The target is the N-terminal methionine N(alpha)-acetyltransferase NatE from Dacrymycetaceae.

Target sequence: MMTSDTLTTHLSPTPAADAVPIQRVARSPEWKQPGPARITTASLTKNNIGTVKRINQVVFPISYSAKFYDESLAPDLDEFNRLVYYNDVPVACVCCRFDKTPGSDSAKLYIATMAVLAAYRSLTIGKQTLALVLHAAASHKAPRISHVYVHVQVSNTDARKFYEREGFTVAAEVKGYYKKIAPADAWLMERAVTPEDAGHKEGSADRPIAV

Starting binder, a minibinder of 63 residues: MKSEKEQAEERARRLIREYVEGRRSGSLSKEELRDLATEIVRLSNKYELPNELEYIEAIDRLN

Computed backbone of the complex, before any changes:
């Protein structure tokens, strides 16, 4: 838990109860953004992978190795791995891996990390990011991708609910999956890739997804 | 003269104080808090600031 040591004082108290919000015209702080938010994405590159690492470090209680990030840049993962921007500021990311089973004519796609900074949850960024991954998985031909799966720490009920709403189910409980944190157990959650996933399109609402 | 990184750190700290107070007091809407967080995240990522992103993440996890 971060302490308030770096925040030496609280700001002045809230405005008085009799303060009149005069249409908030005088409230144009430099950080306020006019208009509706724009969500865009980019493929991972050597230039943006450091930002992916920072987001993962903030969201997840475990650290991922330099090798993990090098592997996330593999050309055959380019269609799955994304950095996601809110008003041109990176706030989310996804890093996937192939899981090929010897003797099988298909593969699974593993979501190794899928992170959305807390302030941007409830904006459908996670759903949209997953939809892009599923669309790419459904369109992938060699090998065919049959399922997408993810591990969710058993205490992370919000992530479990998110994946359940997106059609994932718990396939197993993996005891001791996490070696250095508690609880150590994870839900293995899995979803079949369907033909409908390849036909996914944004609704008629004017929210662009740039690739 | 302060470096660009030092200036960004000072600005981020001021914005974090605004975020904490606005959230605690209810004086900022969810949209305003998100815009404020967006500027903090922008600074933190651009200048690789220590801990600023972690502070916002921790606060938001506590509701």
């Amino acid at each position: 838990m971060m302490t308030s040591d770096t925040l030496t004082t609280h700001l002045s108290p809230t405005p008085a109860a009799d303060a009149v919000p005069i249409q908030r015209v005088a409230r144009s702080p430099e950080w306020k953004q006019p208009g509706p938010a724009r969500i865009t994405t980019a493929s991972l590159t050597k230039n943006n992978i450091g930002t992916v690492k920072r987001i993962n470090q903030v969201v997840f209680p475990i650290s991922y190795s330099a090798k993990f990030y090098d592997e996330s840049l593999a050309p055959d993962l380019d269609e799955f791995n994304r950095l996601v921007y809110y008003n041109d500021v990176p706030v989310a990311c996804v890093c996937c891996r192939f899981d090929k089973t010897p003797g099988s004519d298909s593969a699974k796609l593993y979501i190794a990390t899928m992170a959305v900074l807390a302030a941007y949850r409830s904006l459908t960024i996670g759903k949209q990011t997953l939809a892009l991954v599923l669309h790419a998985a459904a369109s992938h031909k060699a090998p065919r991708i049959s399922h997408v799966y993810v591990h969710v720490q058993v205490s992370n009920t919000d992530a479990r609910k998110f994946y359940e709403r997106e059609g994932f189910t718990v396939a197993a409980e993996v005891k001791g999956y996490y070696k250095k944190i508690a609880p150590a157990d994870a839900w293995l959650m899995e979803r079949a890739v369907t033909p409908e996933d390849a036909g996914h399109k944004e609704g008629s609402a004017d929210r662009p997804i740039a690739v | 003269m302060k470096s660009e990184k030092e200036q960004a750190e000072e600005r981020a700290r001021r914005l974090i104080r605004e975020y904490v107070e606005g959230r605690r007091s209810g004086s900022l809407s969810k949209e305003e808090l998100r815009d404020l967080a967006t500027e903090i995240v922008r600074l933190s990522n651009k200048y690789e600031l220590p801990n600023e992103l972690e502070y916002i993440e921790a606060i938001d996890r506590l509701n």

Every structure and every outcome described here was computed from modelled interfaces; none was measured in an experiment.

## Trial 1: Arg42Tyr + Leu53Phe

Basically, Arg42Tyr + Leu53Phe is predicted to push binding sharply downward, so the starting design remains the reference. In that design, Arg42 on the binder's second helix lies against the target's Val89, and Leu53 on the third helix lies against the target's Val58. The variant yields no placement that can be trusted, so its new contacts cannot be read. Phe is bulkier than Leu and may be hard to fit beside Val58, but the two substitutions came together and the blame cannot be assigned.

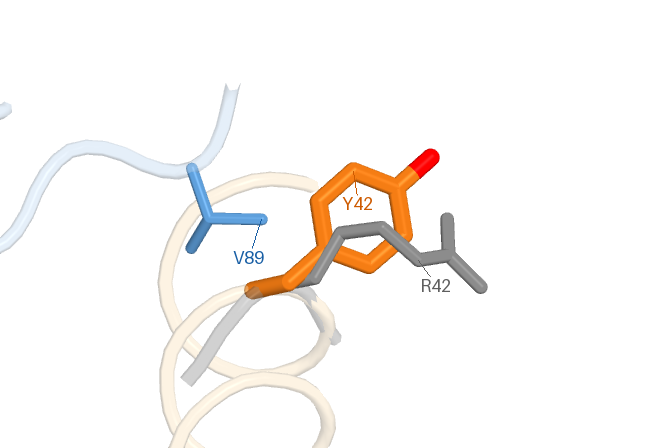
Close-up of Arg42Tyr laid onto the earlier design's pose, with the old side chain in gray, the new one in orange and the target's Val89 in blue. Dashes in these pictures mark polar contacts in a single prediction; the text follows the consensus of the predictions, so the two can differ.

## Trial 2: Arg11Val + Glu32Leu

Arg11Val + Glu32Leu makes binding much weaker, according to the model, and the reference is unchanged. Arg11, on the binder's first helix, forms a salt bridge with the target's Glu30. Glu32, at the start of the second helix, forms another with the target's Lys32 and also rests on the target's Trp31. The model finds no reliable pose for the variant. Val and Leu carry no charge, so neither salt bridge could survive, which probably contributes to the loss.

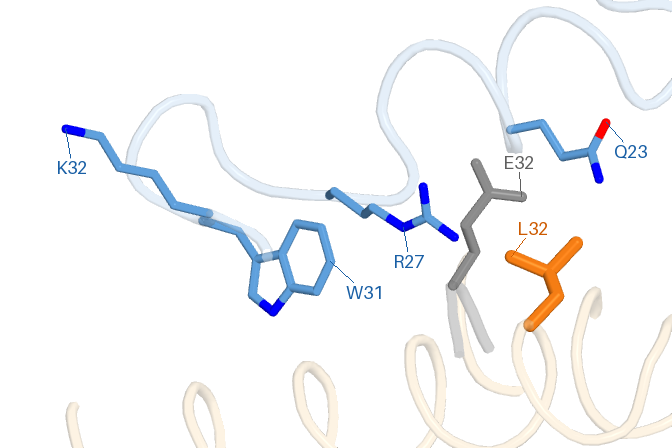
Close-up of Glu32Leu with the target's Gln23, Arg27, Trp31 and Lys32.

## Trial 3: Leu49Arg + Leu62Val

Predicted binding affinity following Leu49Arg + Leu62Val turns out far lower, and the reference stays. Leu49 sits in the loop between the binder's second and third helices, where its backbone hydrogen-bonds to the target's Arg54. Leu62, near the end of the third helix, has no lasting contact with the target. The variant's pose is too uncertain to interpret. One likely problem is charge: Arg49 would bring a positive side chain close to the target's own positive Arg54.

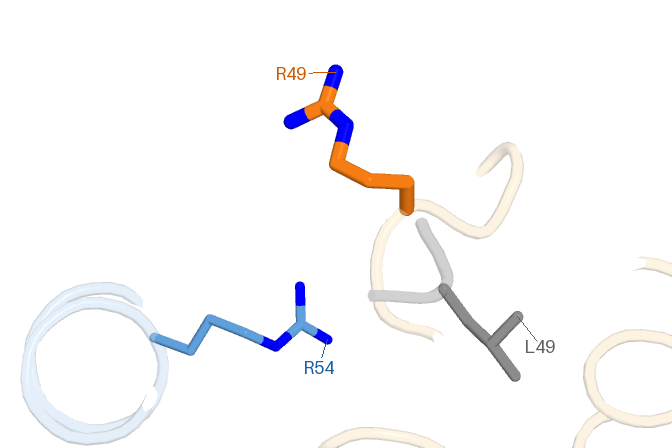
Close-up of Leu49Arg laid onto the earlier design's pose, with the target's Arg54.

## Trial 4: Ala58Ser + Leu62Gln

Should Ala58Ser + Leu62Gln be adopted, the target will, by prediction, be held more tightly. Both substitutions are carried forward, and this design becomes the reference. Both positions are on the binder's third helix, and neither side chain has a steady contact with the target before or after the change. Elsewhere, the binder's Arg34 gains a hydrogen bond to the target's Ser122. Against that, Ser44 and the backbone of Leu49 lose their hydrogen bonds to the target's Arg54, and Asp60 loses one to the backbone of the target's Ala119. The contacts do not explain the improvement.

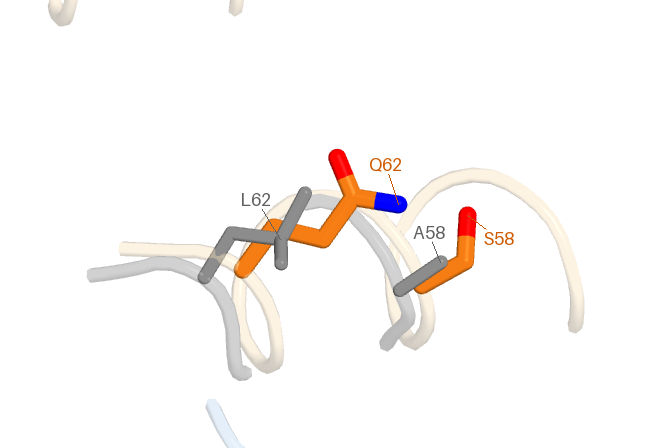
Close-up of Ala58Ser and Leu62Gln, with the old binder laid onto the new pose and no target residue close enough to be drawn.

## Trial 5: Arg34Met + Glu57Met

Once Arg34Met + Glu57Met is made, the binder is expected to grip the target far more loosely than the reference does, so the reference stands. Arg34, on the second helix, packs against the target's Tyr86, Tyr120 and Leu123, and hydrogen-bonds to Ser122 and to the backbone of Ala119. Glu57, on the third helix, packs against the target's Val58, Leu117 and Ala118, hydrogen-bonds to the backbone of Ala118, and forms a salt bridge with Arg121. No dependable pose emerges for the variant. Met is uncharged and cannot replace the salt bridge to Arg121, a plausible part of the cost.

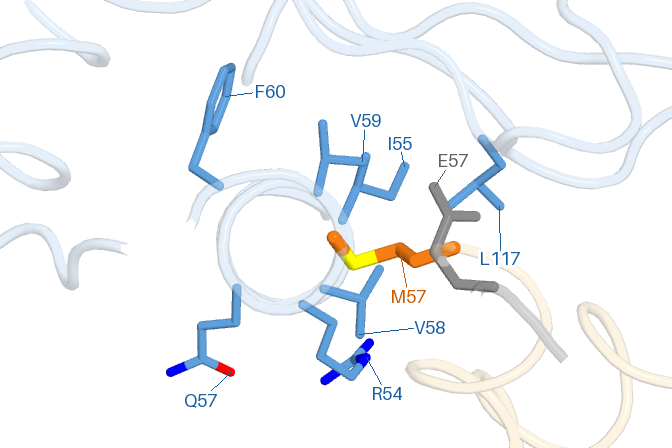
Close-up of Glu57Met laid onto the earlier design's pose, with target residues including Val58, Leu117 and Arg54.

## Trial 6: Asp35Phe + Arg42Met

Basically, Asp35Phe + Arg42Met is predicted to push binding a long way downward, and the reference is kept. Asp35, on the binder's second helix, packs against the target's Trp31 and Gln33 and hydrogen-bonds to the backbone of Gln33. Arg42, two turns further along, packs against the target's Val89. The variant's position on the target is left unresolved. The side chain of Phe has no polar group with which to keep Asp35's hydrogen bond, which may matter here, though the partner substitution could also be at fault.

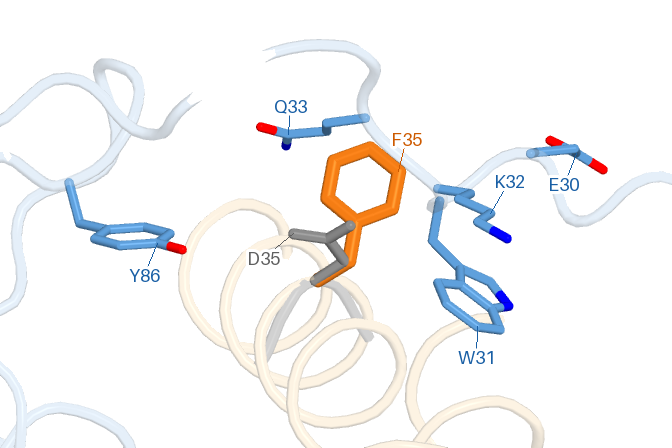
Close-up of Asp35Phe laid onto the earlier design's pose, with the target's Glu30, Trp31, Lys32, Gln33 and Tyr86.

## Trial 7: Glu32His + Thr38Ile

Glu32His + Thr38Ile makes binding much weaker in the model, and the reference does not change. Glu32 packs against the target's Trp31 and Lys32 and pairs its negative charge with Lys32. Thr38, in the middle of the binder's second helix, packs against the target's Tyr86 and Val89, and both its backbone and its side chain hydrogen-bond to Tyr120. The variant again lacks a pose worth reading. Ile has no hydroxyl group, so the side-chain hydrogen bond to Tyr120 must go, a likely contributor to the loss.

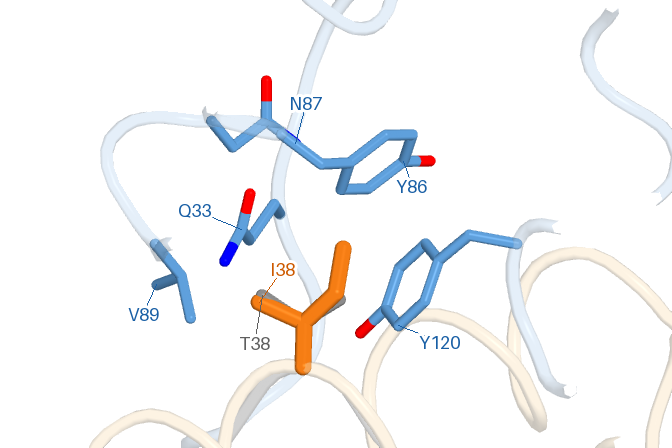
Close-up of Thr38Ile laid onto the earlier design's pose, with the target's Gln33, Tyr86, Asn87, Val89 and Tyr120.

## Trial 8: Leu36Met + Glu48Lys

Predicted binding affinity following Leu36Met + Glu48Lys turns out far lower, and the reference holds. On the second helix, Met36 packs against the target's Trp31 just as Leu36 did. In the loop, Glu48 makes only marginal contact with the target's Arg54, and Lys48 makes no lasting contact at all. Other positions gain: Leu15 packs against the target's Trp31, while Ser44 and the backbone of Leu49 hydrogen-bond to its Arg54. These gains do not fit the poor result. The likeliest clue is that Lys48 places a positive charge near the positive Arg54.

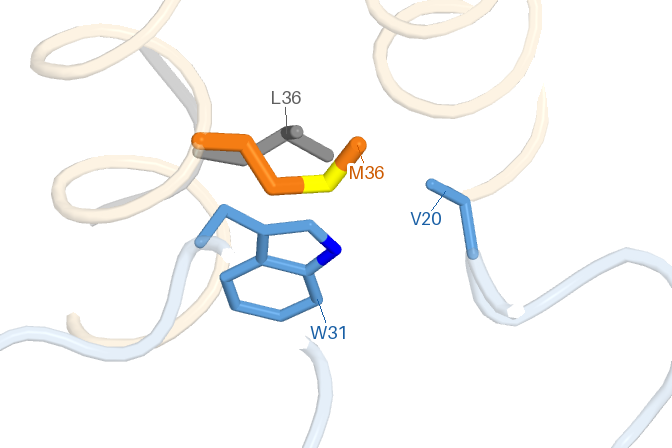
Close-up of Leu36Met, with the old binder laid onto the new pose and the target's Val20 and Trp31.

## Trial 9: Arg11Tyr + Asn45Glu

Should Arg11Tyr + Asn45Glu be adopted, the target will, by prediction, be held far more weakly, so the reference remains. Arg11 gives up its salt bridge with the target's Glu30, and Tyr11 packs against the target's Ile22 instead. On the second helix, Asn45 has only slight contacts, whereas Glu45 packs against the target's Thr51 and Pro90, hydrogen-bonds to Thr51 and forms a salt bridge with Arg54. The whole binder shifts, however. Glu32 loses its contacts with the target's Trp31 and Lys32, and Asp35 loses its hydrogen bond to the backbone of Gln33. The gains at position 45 apparently do not make up for these losses.

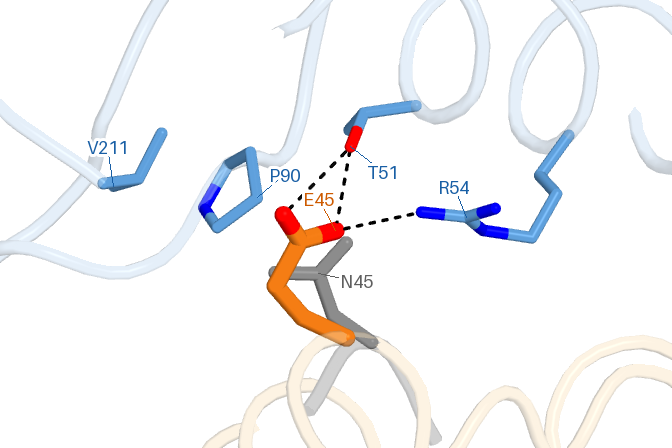
Close-up of Asn45Glu, with the old binder laid onto the new pose and the target's Thr51, Arg54, Pro90 and Val211.

## Trial 10: Arg23Lys + Glu48Asp

Once Arg23Lys + Glu48Asp is made, the binder is expected to grip the target more tightly than the reference does. Both substitutions are kept, and this design is the new reference. Position 23, at the end of the first helix, has no steady contact with the target either way. In the loop, Glu48 only grazed the target's Arg54, but Asp48 forms a salt bridge with it, and the binder's Asn45 now packs against the target's Pro90. The new pairing of opposite charges is a reasonable explanation, although the two substitutions were not tested apart.

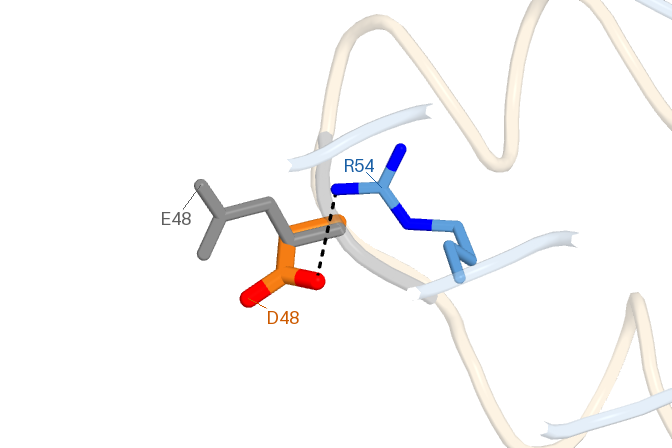
Close-up of Glu48Asp with the target's Arg54.

## Trial 11: Asn45Leu + Leu53Phe

Basically, Asn45Leu + Leu53Phe is predicted to push binding sharply downward, and the reference stays in place. Asn45 hydrogen-bonds to the target's Arg54 and packs against Pro90. Leu45 loses the hydrogen bond but packs against Thr51, Arg54 and Pro90. Leu53 touches the target's Arg54 and Val58, and Phe53 adds Leu117. The binder's Glu54 also gains a salt bridge with the target's Arg54 and packing against Val58, and the backbone of Leu49 hydrogen-bonds to Arg54. The modelled interface looks richer, so its contacts do not explain the drop.

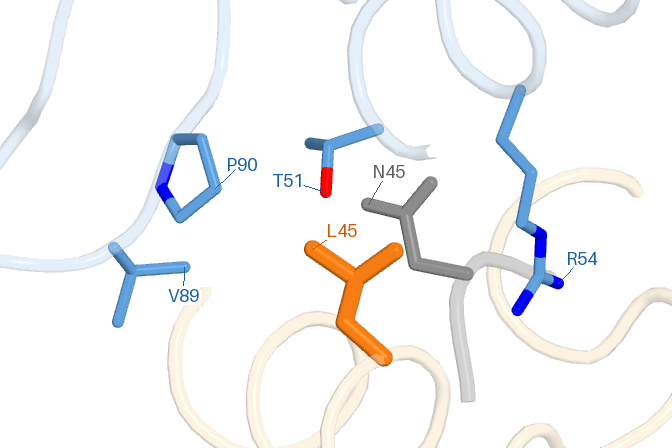
Close-up of Asn45Leu with the target's Thr51, Arg54, Val89 and Pro90.

## Trial 12: Glu57Asp + Asp60Met

Glu57Asp + Asp60Met makes binding weaker, by prediction, though not drastically so, and the reference is retained. Asp57 keeps the hydrogen bond to the backbone of the target's Ala118 and the packing against Val58 and Leu117, but loses the salt bridge with Arg121. One turn along the third helix, Asp60 packs against the target's Ala118, and Met60 reaches Ala119 as well. Asn45 gains a hydrogen bond to the backbone of the target's Pro90, while Arg61 loses one to the backbone of Val58. Asp is shorter than Glu, which may be why the salt bridge fails.

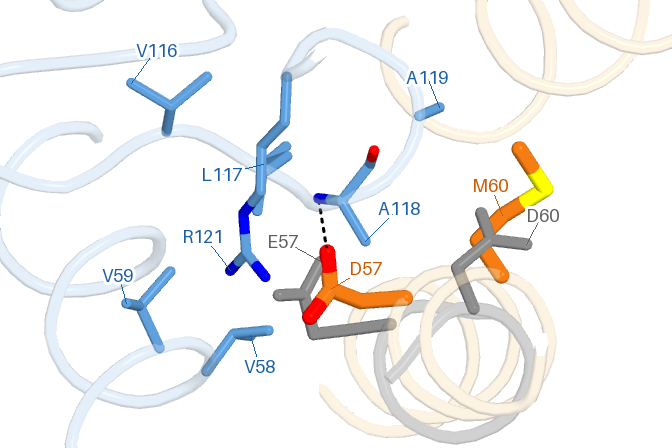
Close-up of Glu57Asp and Asp60Met with target residues including Val58, Leu117, Ala118, Ala119 and Arg121.

## Trial 13: Arg42Tyr + Asn45Leu

Predicted binding affinity following Arg42Tyr + Asn45Leu turns out higher. Both substitutions are carried forward, and this design becomes the reference. Arg42 packed only against the target's Val89, whereas Tyr42 packs against Glu30, Trp31 and Val89 and hydrogen-bonds to Glu30. Leu45 exchanges Asn45's hydrogen bond to Arg54 for packing against Thr51, Arg54 and Pro90.

The binder also shifts. Arg11 swaps its salt bridge with the target's Glu30 for a hydrogen bond to the backbone of Ala26 and packing against Arg27 and Ser28. Glu18 loses its hydrogen bond to the target's Trp31, and Glu32 its packing there. The broader contact made by the aromatic Tyr42 and the nonpolar Leu45 probably helps, but their shares cannot be separated.

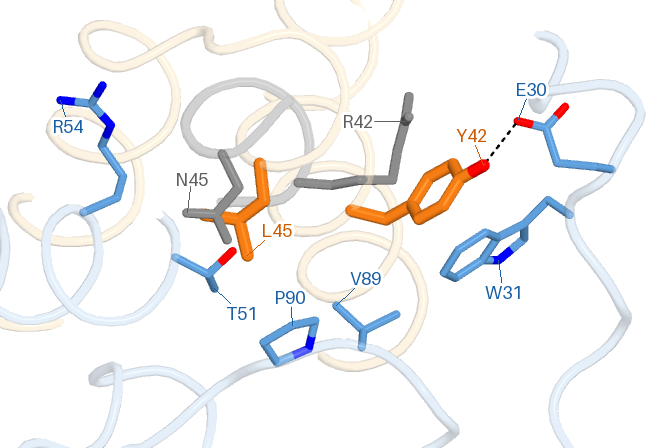
Close-up of Arg42Tyr and Asn45Leu with the target's Glu30, Trp31, Thr51, Arg54, Val89 and Pro90.

## Trial 14: Glu57Asp + Asp60Met

Should Glu57Asp + Asp60Met be adopted on this new reference, the target will, by prediction, be held more weakly, and the reference is unchanged. This is the pair from trial 12 in a different background. Asp57 keeps all of Glu57's packing, against the target's Val58, Leu117 and Ala118, and its hydrogen bond to the backbone of Ala118. Met60 packs against Ala118 and Ala119 just as Asp60 did. The listed difference at these positions is the lost salt bridge between residue 57 and the target's Arg121, again a likely reason, given Asp's shorter side chain.

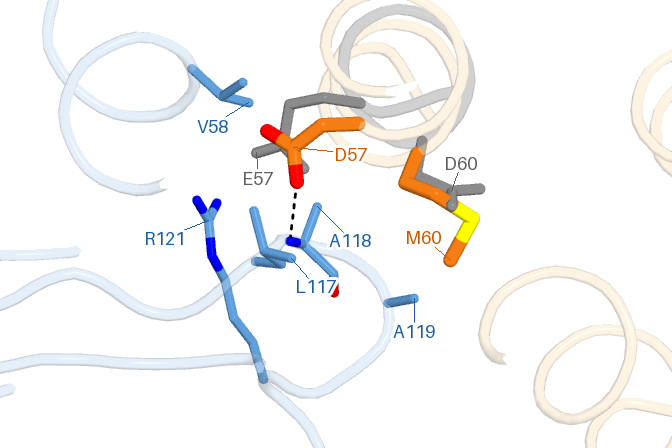
Close-up of Glu57Asp and Asp60Met, with the old binder laid onto the new pose and the target's Val58, Leu117, Ala118, Ala119 and Arg121.

## Trial 15: Arg11Trp + Glu57Arg

Once Arg11Trp + Glu57Arg is made, the binder is expected to grip the target far more loosely than the reference does, so the reference stays. Trp11 packs against the target's Ala26, Arg27, Ser28 and Pro29 but loses Arg11's hydrogen bond to the backbone of Ala26. Arg57 keeps only the packing against Val58 and gains a hydrogen bond to the backbone of the target's Gln57; the links to Leu117, Ala118 and Arg121 are gone. The binder shifts, and Asp35 loses a hydrogen bond to the target's Trp31. Arg57 has the same charge as the target's Arg121, which probably works against it.

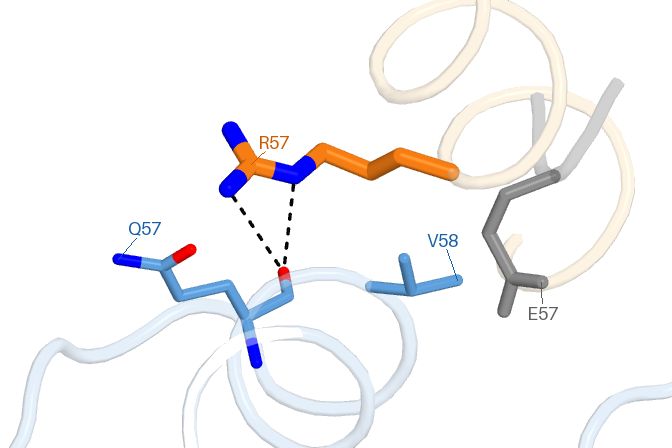
Close-up of Glu57Arg, with the old binder laid onto the new pose and the target's Gln57 and Val58.

## Trial 16: Tyr42Phe + Glu57Lys

Basically, Tyr42Phe + Glu57Lys is predicted to push binding steeply downward, and the reference is kept. In the reference, Tyr42 hydrogen-bonds to the target's Glu30 and packs against Glu30, Trp31 and Val89, while Glu57 holds its salt bridge with Arg121. The variant's pose cannot be relied on. Phe lacks the hydroxyl group needed for the hydrogen bond, and Lys57 would set a positive charge against the target's Arg121. Either could contribute, and the trial does not separate them.

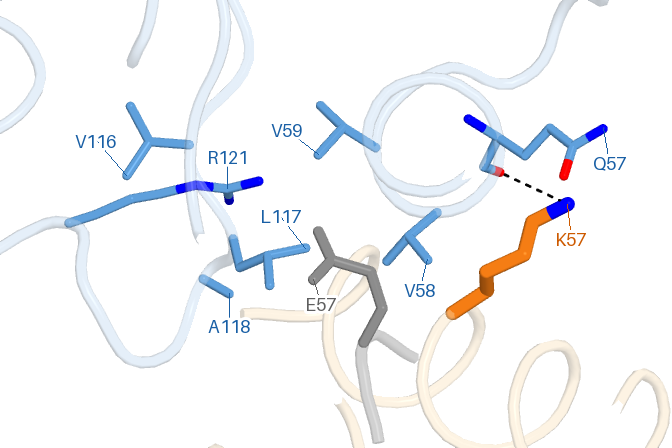
Close-up of Glu57Lys with target residues including Val58, Leu117, Ala118 and Arg121.

## The overall best

The best design is the one from trial 13, predicted to bind far better than the start. It carries Arg23Lys, Arg42Tyr, Asn45Leu, Glu48Asp, Ala58Ser and Leu62Gln.

Final binder: MKSEKEQAEERARRLIREYVEGKRSGSLSKEELRDLATEIVYLSLKYDLPNELEYIESIDRQN

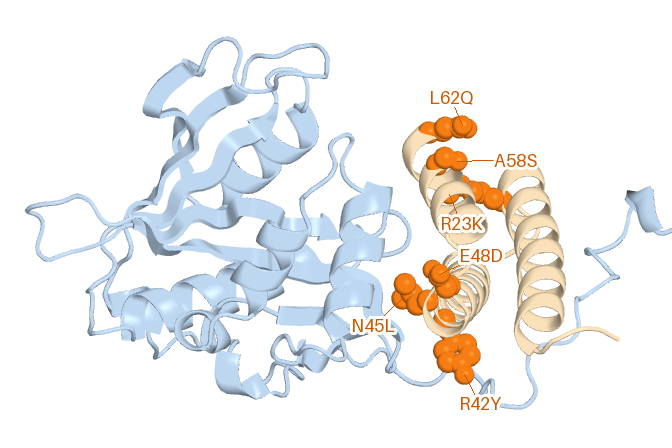
The whole final complex, with the target in pale blue, the binder in pale orange and the side chains that differ from the start as orange spheres.

## What this target wants from a binder

The predictions favor a binder whose second helix carries much of the interface. Arg34, Asp35 and Thr38 combine packing with hydrogen bonds around the target's Trp31, Tyr86 and Tyr120, and each trial that replaced one with a nonpolar residue did far worse, though always alongside a second substitution. At position 42 an aromatic side chain with a hydroxyl group suits Glu30, Trp31 and Val89; at position 45 a nonpolar one suits Thr51 and Pro90.

Charge matters at both ends of the third helix. Near the target's Arg54, an acid at position 48 is favored, and the trials that added Lys48 or Arg49 fared badly. Near Arg121, Glu57 is the safest choice: Asp, Met, Arg and Lys all appeared in weaker designs, though never alone. Arg11 is similar, since Val, Tyr and Trp there all came with large losses.

Leu53 is best left alone. Tyr42 and Leu45 each failed when paired with Phe53 yet succeeded together, which casts suspicion on Phe53 without proving it.

Two cautions remain. Added contacts do not guarantee a better prediction, as trials 8 and 11 show. And polar substitutions at positions 58 and 62, which do not touch the target, accompanied an improvement that the contacts cannot explain.